User: What surface does the binder cover on this target, a DUF433 domain-containing protein from unclassified Cyanobacteriota?

Target sequence: MQPFTRITCDSEFMAGKPCIRHLPITVETIISMMASHYSTAEIRQTYPELEEADFKEVIAYAKWRIQETNPIDIGNKKVEKICESAT

Starting 80-residue minibinder: SKKNKKIKKKLQELISEFKKGIYELKKSKNKKKVKKKMKKSTKKRMKELKELVKKSDDEEIKLLWELLEVFAYAFYKMFN

A model of the two together, with the target as the first chain:
């Protein structure tokens, strides 16, 4: 079980992309906006449903996916995929 | 504050540099050389910024630092 209660990975929702609390807002969208100079306040203007805690968990999730993965499953593709999505 | 705005700008510059580096790394025939160049270019700047982040109480600065670590880790772990 993932340690991230605010991240939803459902194969039948948003094409299985990691999302915030079943909202149609993906982890990769938020990472991309933050990396493109949007403040959390500006992001919340676009997505008023987001809570301050969501930003912390989104970044922690991305960090976890990159650093702590199933040794058999990880390869470098999951790390590469997350980083490509964030750009 | 003016100090916090300057720290945020430096954090964003480094994040952008690693984003561009990830793209460069994918296209490069010599991945080790690209990683070595990035380390030389960023090591001192990241070390100095880390100390400023530690002293800051600004939540956004802490979030941006964590994001920088994500991009830096991804860059160095790619094609490993």
């Amino acid at each position: 079980m993932q340690p991230f209660t605010r991240i939803t990975c459902d194969s039948e929702f948003m094409a299985g992309k990691p999302c915030i609390r079943h909202l149609p807002i993906t982890v990769e969208t938020i990472i991309s906006m933050m990396a493109s100079h949007y403040s959390t306040a500006e992001i919340r203007q676009t997505y008023p449903e987001l809570e301050e805690a969501d930003f912390k968990e989104v970044i922690a999730y991305a960090k976890w996916r990159i650093q702590e993965t199933n040794p058999i499953d990880i390869g470098n593709k999951k790390v590469e995929k997350i980083c490509e999505s964030a750009t | 504050s003016k100090k916090n705005k300057k720290i945020k700008k430096k954090l964003q510059e480094l994040i952008s540099e690693f984003k561009k580096g990830i793209y460069e790394l994918k296209k490069s025939k010599n991945k080790k050389k690209v990683k070595k160049k990035m380390k030389k270019s960023t090591k001192k700047r990241m070390k100095e910024l880390k100390e400023l982040v530690k002293k800051s109480d600004d939540e956004e600065i802490k979030l941006l630092w964590e994001l920088l670590e994500v991009f830096a880790y991804a860059f160095y772990k790619m094609f490993n």

Model: It covers a mostly helical face, where the target's Met34, Phe55, Ile59 and Ile66 form a hydrophobic stretch bordered by Lys56 and Lys63. Every structure here, and every gain, loss or tie, is computed rather than measured.

User: What happens with lysine in place of the binder's Tyr23, arginine in place of Lys26 and isoleucine in place of Met78?

Model: The design comes out ahead in the prediction and becomes the parent sequence. Arg26 hydrogen-bonds to the backbone of target Gly75, and Ile78 settles against target Ile74 and Gly75, where the old residues offered little. Position 23 makes no lasting contact either way. The three mutations arrive together, so none can take sole credit.

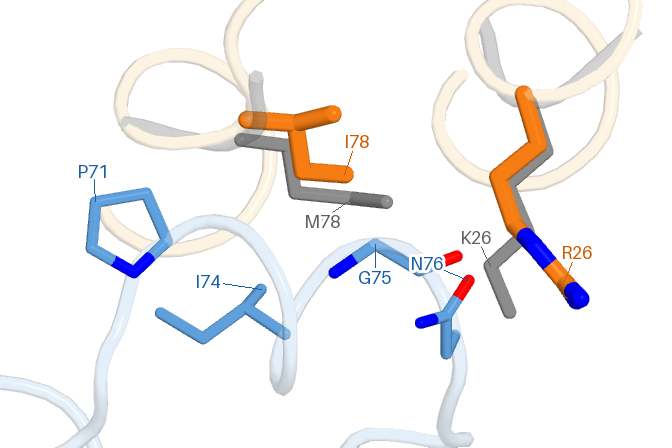
Arg26 and Ile78 near target Ile74 and Gly75, with old side chains overlaid in gray, new ones in orange and target residues in blue. Here and below, any dashes link polar atoms that lie close in one sampled model; the text follows the consensus of the predictions, so the two can differ.

User: Leucine in place of Gln12?

Model: It comes out level, so the parent stays. Leucine still leans on target His37 but cannot form glutamine's hydrogen bond, which suggests that bond contributes little here.

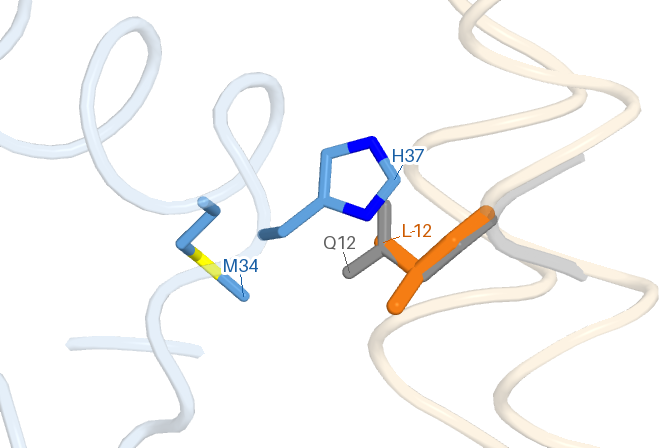
Leucine replacing Gln12, beside target Met34 and His37.

User: Glutamate in place of Lys77?

Model: This falls far behind in the prediction, with no reliable binding pose. The binder's lysine donates hydrogen bonds to the backbone of target Ile66, Gln67 and Thr69, at a helix end. Exposed carbonyls there suit a positive charge and would probably repel glutamate.

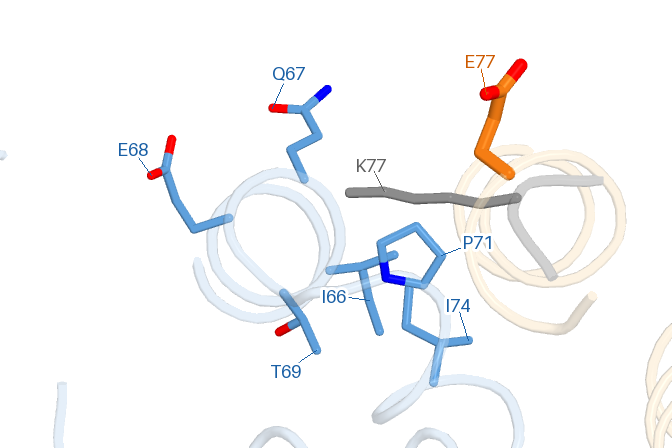
Glutamate replacing Lys77, overlaid on the parent pose near target Ile66, Gln67 and Thr69.

User: Valine in place of Leu63, with phenylalanine in place of Tyr73?

Model: The pair comes out far behind, and its placement is uncertain. In the parent, Leu63 nestles against target Phe55, Lys56 and Ile59, while Tyr73 lies on target Ile66 and Gln67. Valine may be too short for its patch, though the lost tyrosine hydroxyl could also matter.

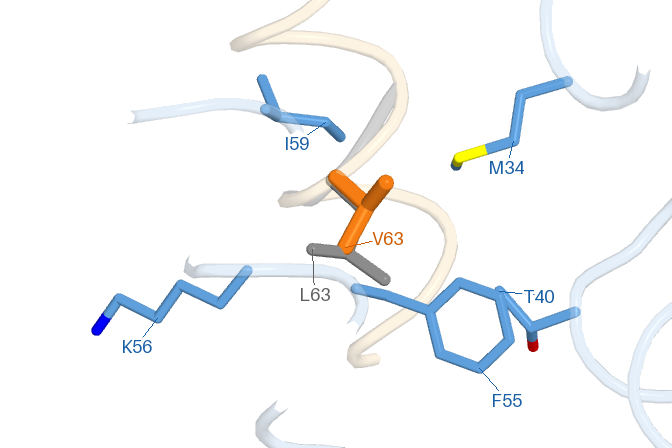
Valine replacing Leu63, overlaid on the parent pose near target Phe55, Lys56 and Ile59.

User: Threonine in place of both Gln12 and Lys77, and tryptophan in place of Val70?

Model: The prediction puts this far behind, without a dependable pose. Val70 sits against target Lys63, where tryptophan may not fit, and threonine probably cannot reach the backbone that the binder's Lys77 bonds to.

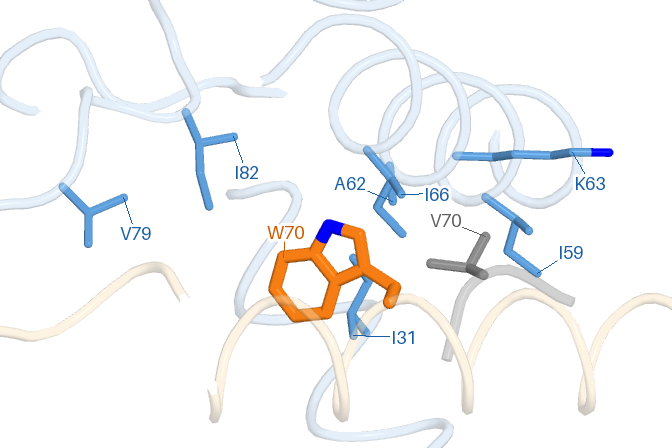
Tryptophan replacing Val70, near target Ala62, Lys63 and Ile66.

User: Proline in place of Phe79?

Model: Proline comes out ahead and joins the parent sequence. Phenylalanine only grazes target Pro71 and Ile72, whereas proline rests against both. Its compact, rigid ring may suit this binder loop, enough to offset a few contacts lost elsewhere.

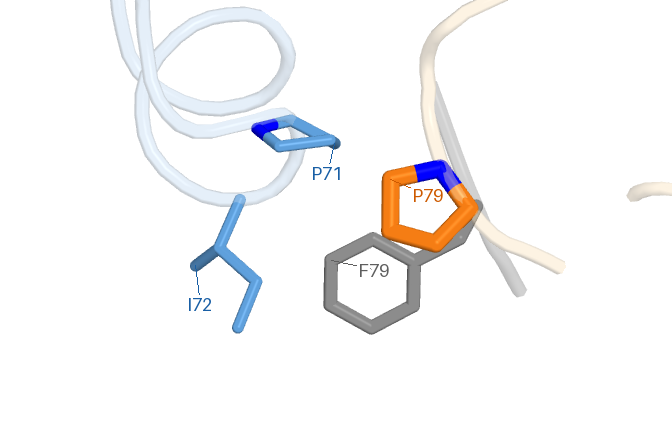
Proline replacing Phe79, beside target Pro71 and Ile72.

User: Glutamine in place of Lys77?

Model: It comes out behind. Lysine lies along target Pro71 and Ile74, while glutamine merely brushes target Ile66 and Pro71. Both length and positive charge seem useful here.

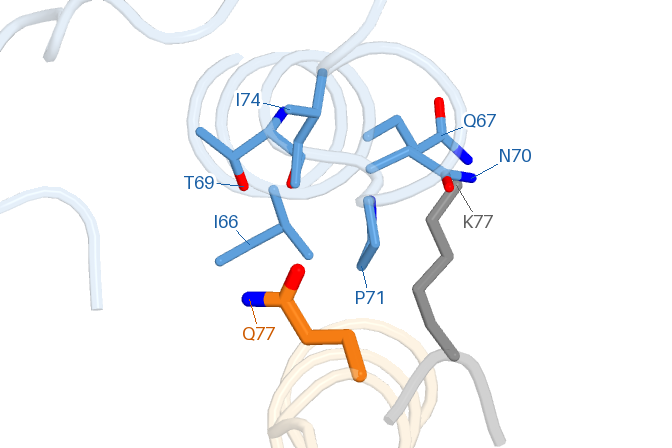
Glutamine replacing Lys77, near target Ile66, Pro71 and Ile74.

User: Leucine in place of Ala74?

Model: The prediction places it behind the parent. Leucine meets target Ile74 and Val79, which alanine hardly reaches, but the binder's Lys77 loses touch with target Pro71. The extra bulk may displace its neighbor.

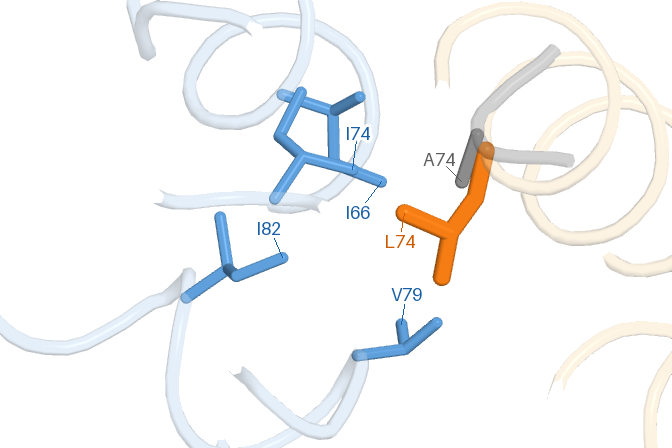
Leucine replacing Ala74, near target Ile66, Ile74 and Val79.

User: Lysine in place of Arg26, with tyrosine in place of Phe71?

Model: The result is roughly a tie, and the parent is kept. Lysine retains a hydrogen bond to the backbone of target Lys77 but drops the one to Gly75. Tyrosine keeps phenylalanine's contacts with target Ala35 and Val79 and adds a hydrogen bond to Glu80. Gains and losses may cancel.

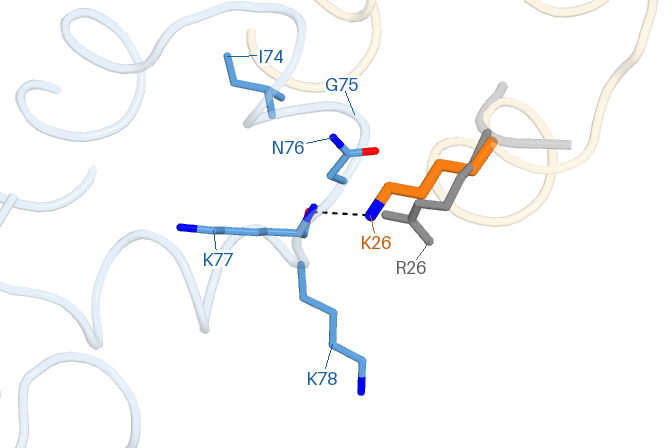
Lysine replacing Arg26, near target Gly75 and Lys77.

User: Leucine in place of Ile15, and tryptophan in place of Leu63?

Model: This round ends far behind, with no trustworthy pose. Ile15 only skims target Ala35, so the likelier cause is tryptophan crowding the site that Leu63 fills.

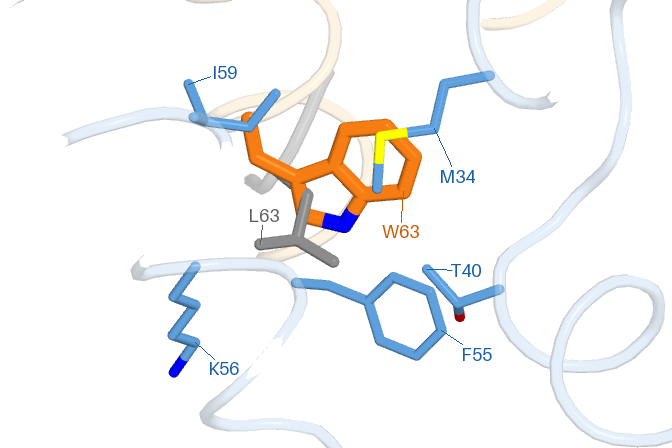
Tryptophan replacing Leu63, near target Phe55, Lys56 and Ile59.

User: Phenylalanine in place of Arg26, and arginine in place of Leu63?

Model: These come out far behind, and the prediction cannot place the binder convincingly. Phenylalanine cannot make Arg26's hydrogen bonds, while arginine would bring positive charge into a hydrophobic patch beside target Lys56. Either could be responsible.

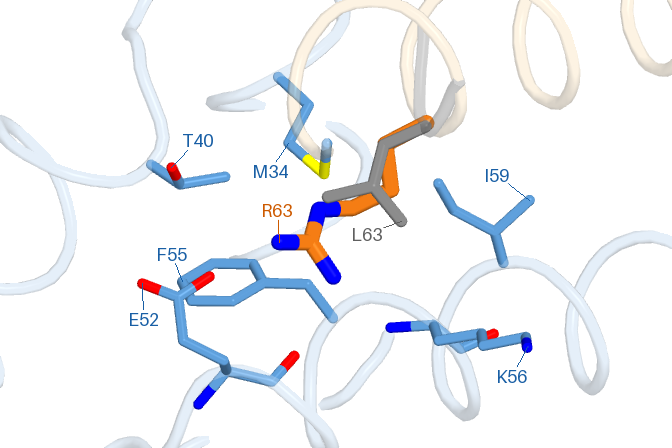
Arginine replacing Leu63, overlaid on the parent pose near target Phe55, Lys56 and Ile59.

User: Isoleucine in place of Leu67?

Model: It lands far behind, leaving the pose in doubt. Leu67 presses against target Met34. Isoleucine is the same size but branches nearer the backbone, so shape probably matters as much as hydrophobicity.

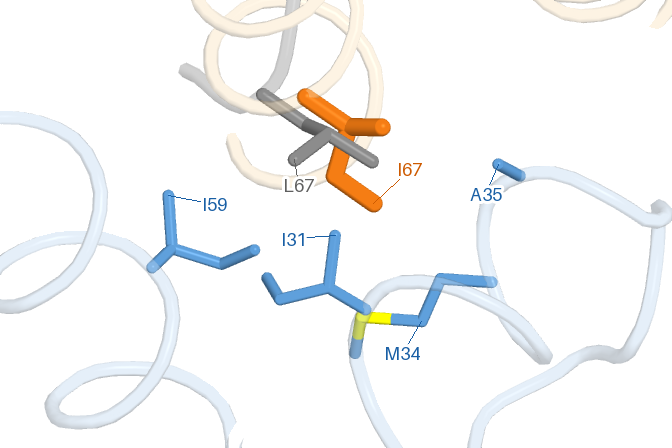
Isoleucine replacing Leu67, near target Ile31, Met34 and Ala35.

User: Asparagine in place of Gln12, with methionine in place of Tyr73?

Model: The pair comes out ahead in the prediction, and both mutations are carried forward. Asn12 hydrogen-bonds to target His37, which glutamine only touches in this parent. Met73 keeps tyrosine's contacts with target Ile66 and Gln67 and adds Lys63. Its flexibility may let the helix seat better, since the binder's Val70 and Ala74 also gain contacts, but neither mutation is tested alone.

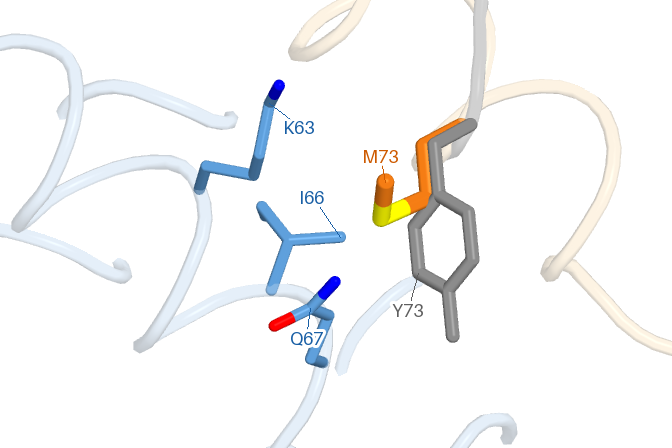
Methionine replacing Tyr73, beside target Lys63, Ile66 and Gln67.

User: Phenylalanine in place of Ala74, tyrosine in place of Lys77 and methionine in place of Pro79?

Model: This comes out far behind, and the binder shifts. Phe74 trades target Ile66 for Val79, Glu80 and Cys83, Tyr77 lacks lysine's hydrogen bonds, and Met79 leaves target Pro71 and Ile72. The larger side chains may pry this end out of position.

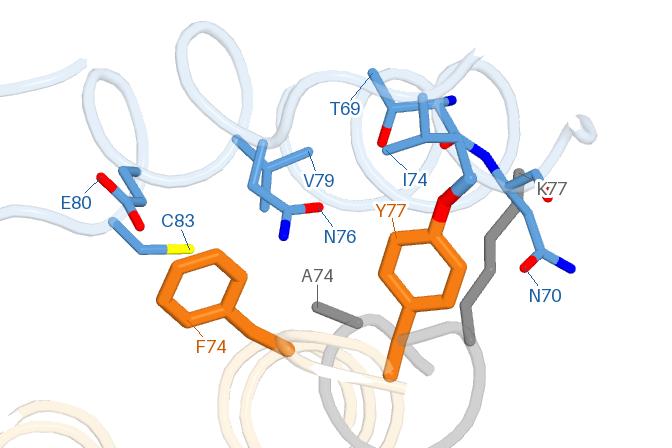
Tyrosine replacing Lys77 and phenylalanine replacing Ala74, near target Asn70, Val79 and Glu80.

User: Lysine in place of both Arg26 and Pro79, and leucine in place of Met73?

Model: The variant comes out behind. Leu73 keeps methionine's partners, but Lys26 gives up backbone hydrogen bonds for a salt bridge with target Glu84, and Lys79 moves from target Pro71 and Ile72 to Ile74. Those lost contacts plausibly explain the drop.

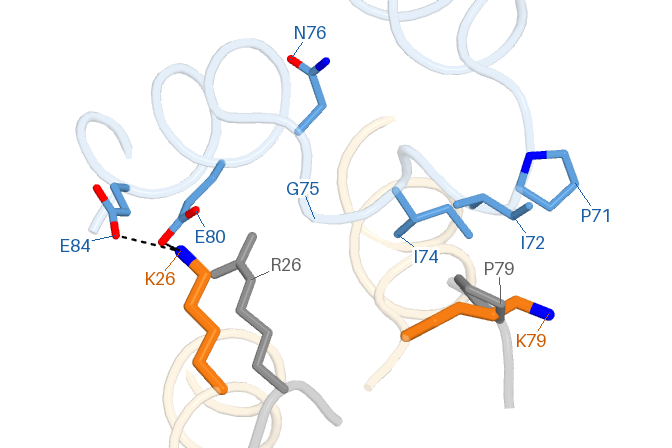
Lysines replacing Arg26 and Pro79, near target Pro71, Ile74 and Glu84.

User: Glutamine in place of Glu60, valine in place of Glu66 and methionine in place of Phe71?

Model: The prediction leaves this far behind, with no convincing pose. The mutations remove the charge that hydrogen-bonds to target Thr40, a salt bridge to target Lys63 and the ring against target Ala35 and Val79. Their effects cannot be separated.

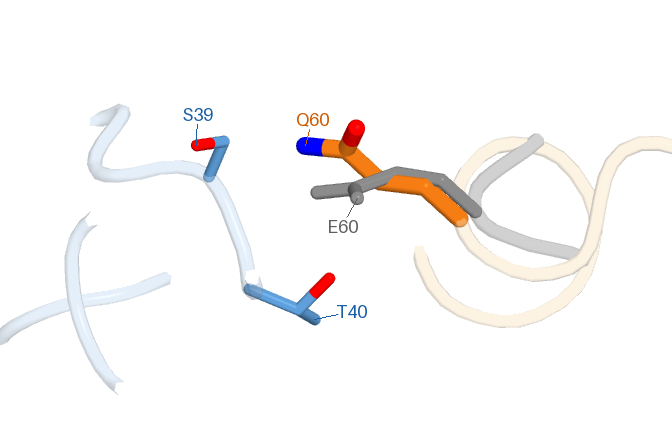
Glutamine replacing Glu60, overlaid on the parent pose near target Ser39 and Thr40.

User: Glycine in place of Glu59?

Model: It comes out about even, so the parent stands. The salt bridge to target Lys56 disappears, perhaps cheaply because water competes for exposed charges.

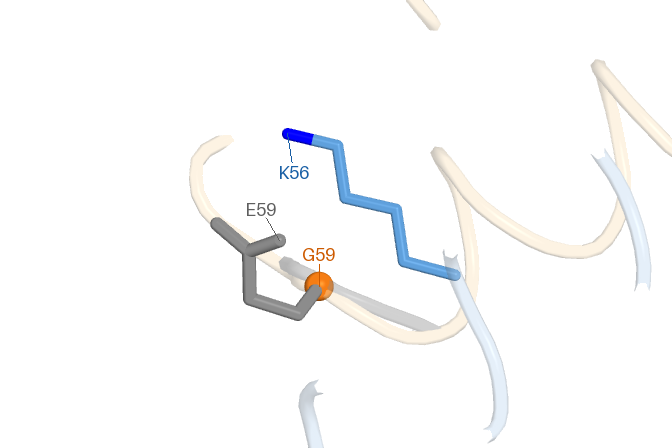
Glycine replacing Glu59, near target Lys56.

User: Lysine in place of Glu60, alanine in place of Glu66 and proline in place of Glu69?

Model: Together they fall far behind, and no credible pose emerges. The charge facing target Thr40 reverses, both salt bridges to target Lys63 are removed, and proline may also kink the binder's helix.

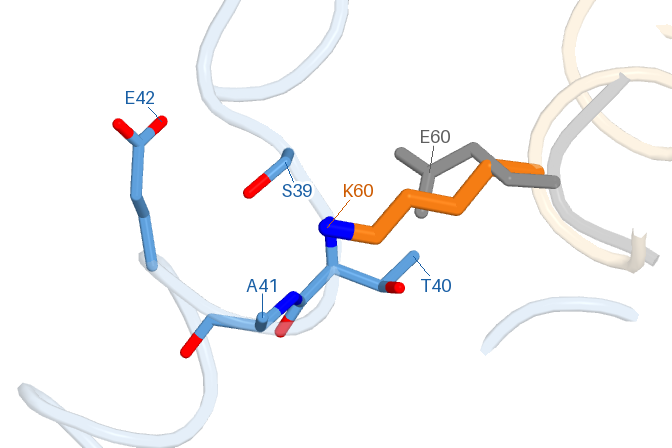
Lysine replacing Glu60, overlaid on the parent pose near target Ser39 and Thr40.

User: Leucine in place of Asn12, with lysine in place of both Arg26 and Arg45?

Model: This comes out behind in the prediction. Hydrogen bonds to target His37 and Gly75 go, while position 45 stays off the interface. Leu12 and Lys26 each appear in an earlier tie, so small losses may be adding up.

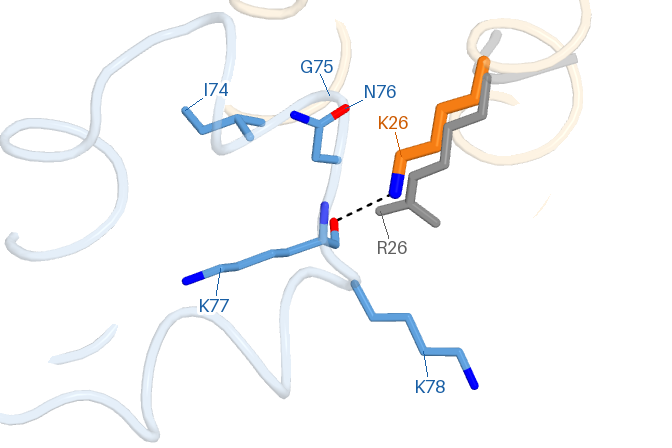
Lysine replacing Arg26, beside target Gly75 and Lys77.

User: Which design is best overall?

Model: The parent sequence carrying Asn12, Lys23, Arg26, Met73, Ile78 and Pro79. It comes out far ahead of the start, with a confidently predicted interface.

Final sequence: SKKNKKIKKKLNELISEFKKGIKELRKSKNKKKVKKKMKKSTKKRMKELKELVKKSDDEEIKLLWELLEVFAMAFYKIPN

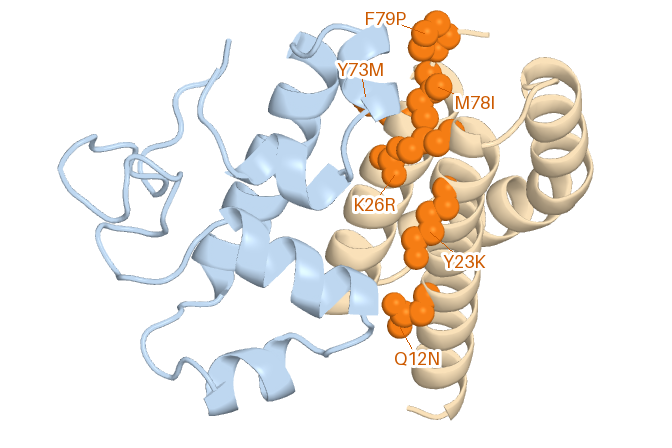
The final complex, with the target pale blue, the binder pale orange and side chains that differ from the start as orange spheres.

User: What does this target want from a binder?

Model: The predictions favor a closely fitted hydrophobic stripe on the binder's third helix: Leu67 against target Met34, Leu63 against target Phe55 and Ile59, small residues at 70 and 74, an aromatic ring at 71 and methionine at 73. Around it, they favor Lys77 and Arg26 bonding to the target backbone, Asn12 at target His37, and Ile78 and Pro79 along the target's Pro71 to Gly75. Glutamates at 60, 66 and 69 seem worth keeping, whereas Glu59 looks dispensable.

The clearest things to avoid are a shorter or negative side chain at 77, early branching at 67 and added bulk at 74. Changing Leu63, enlarging Val70 or removing those three glutamates also looks costly, though that evidence comes only from combined mutations.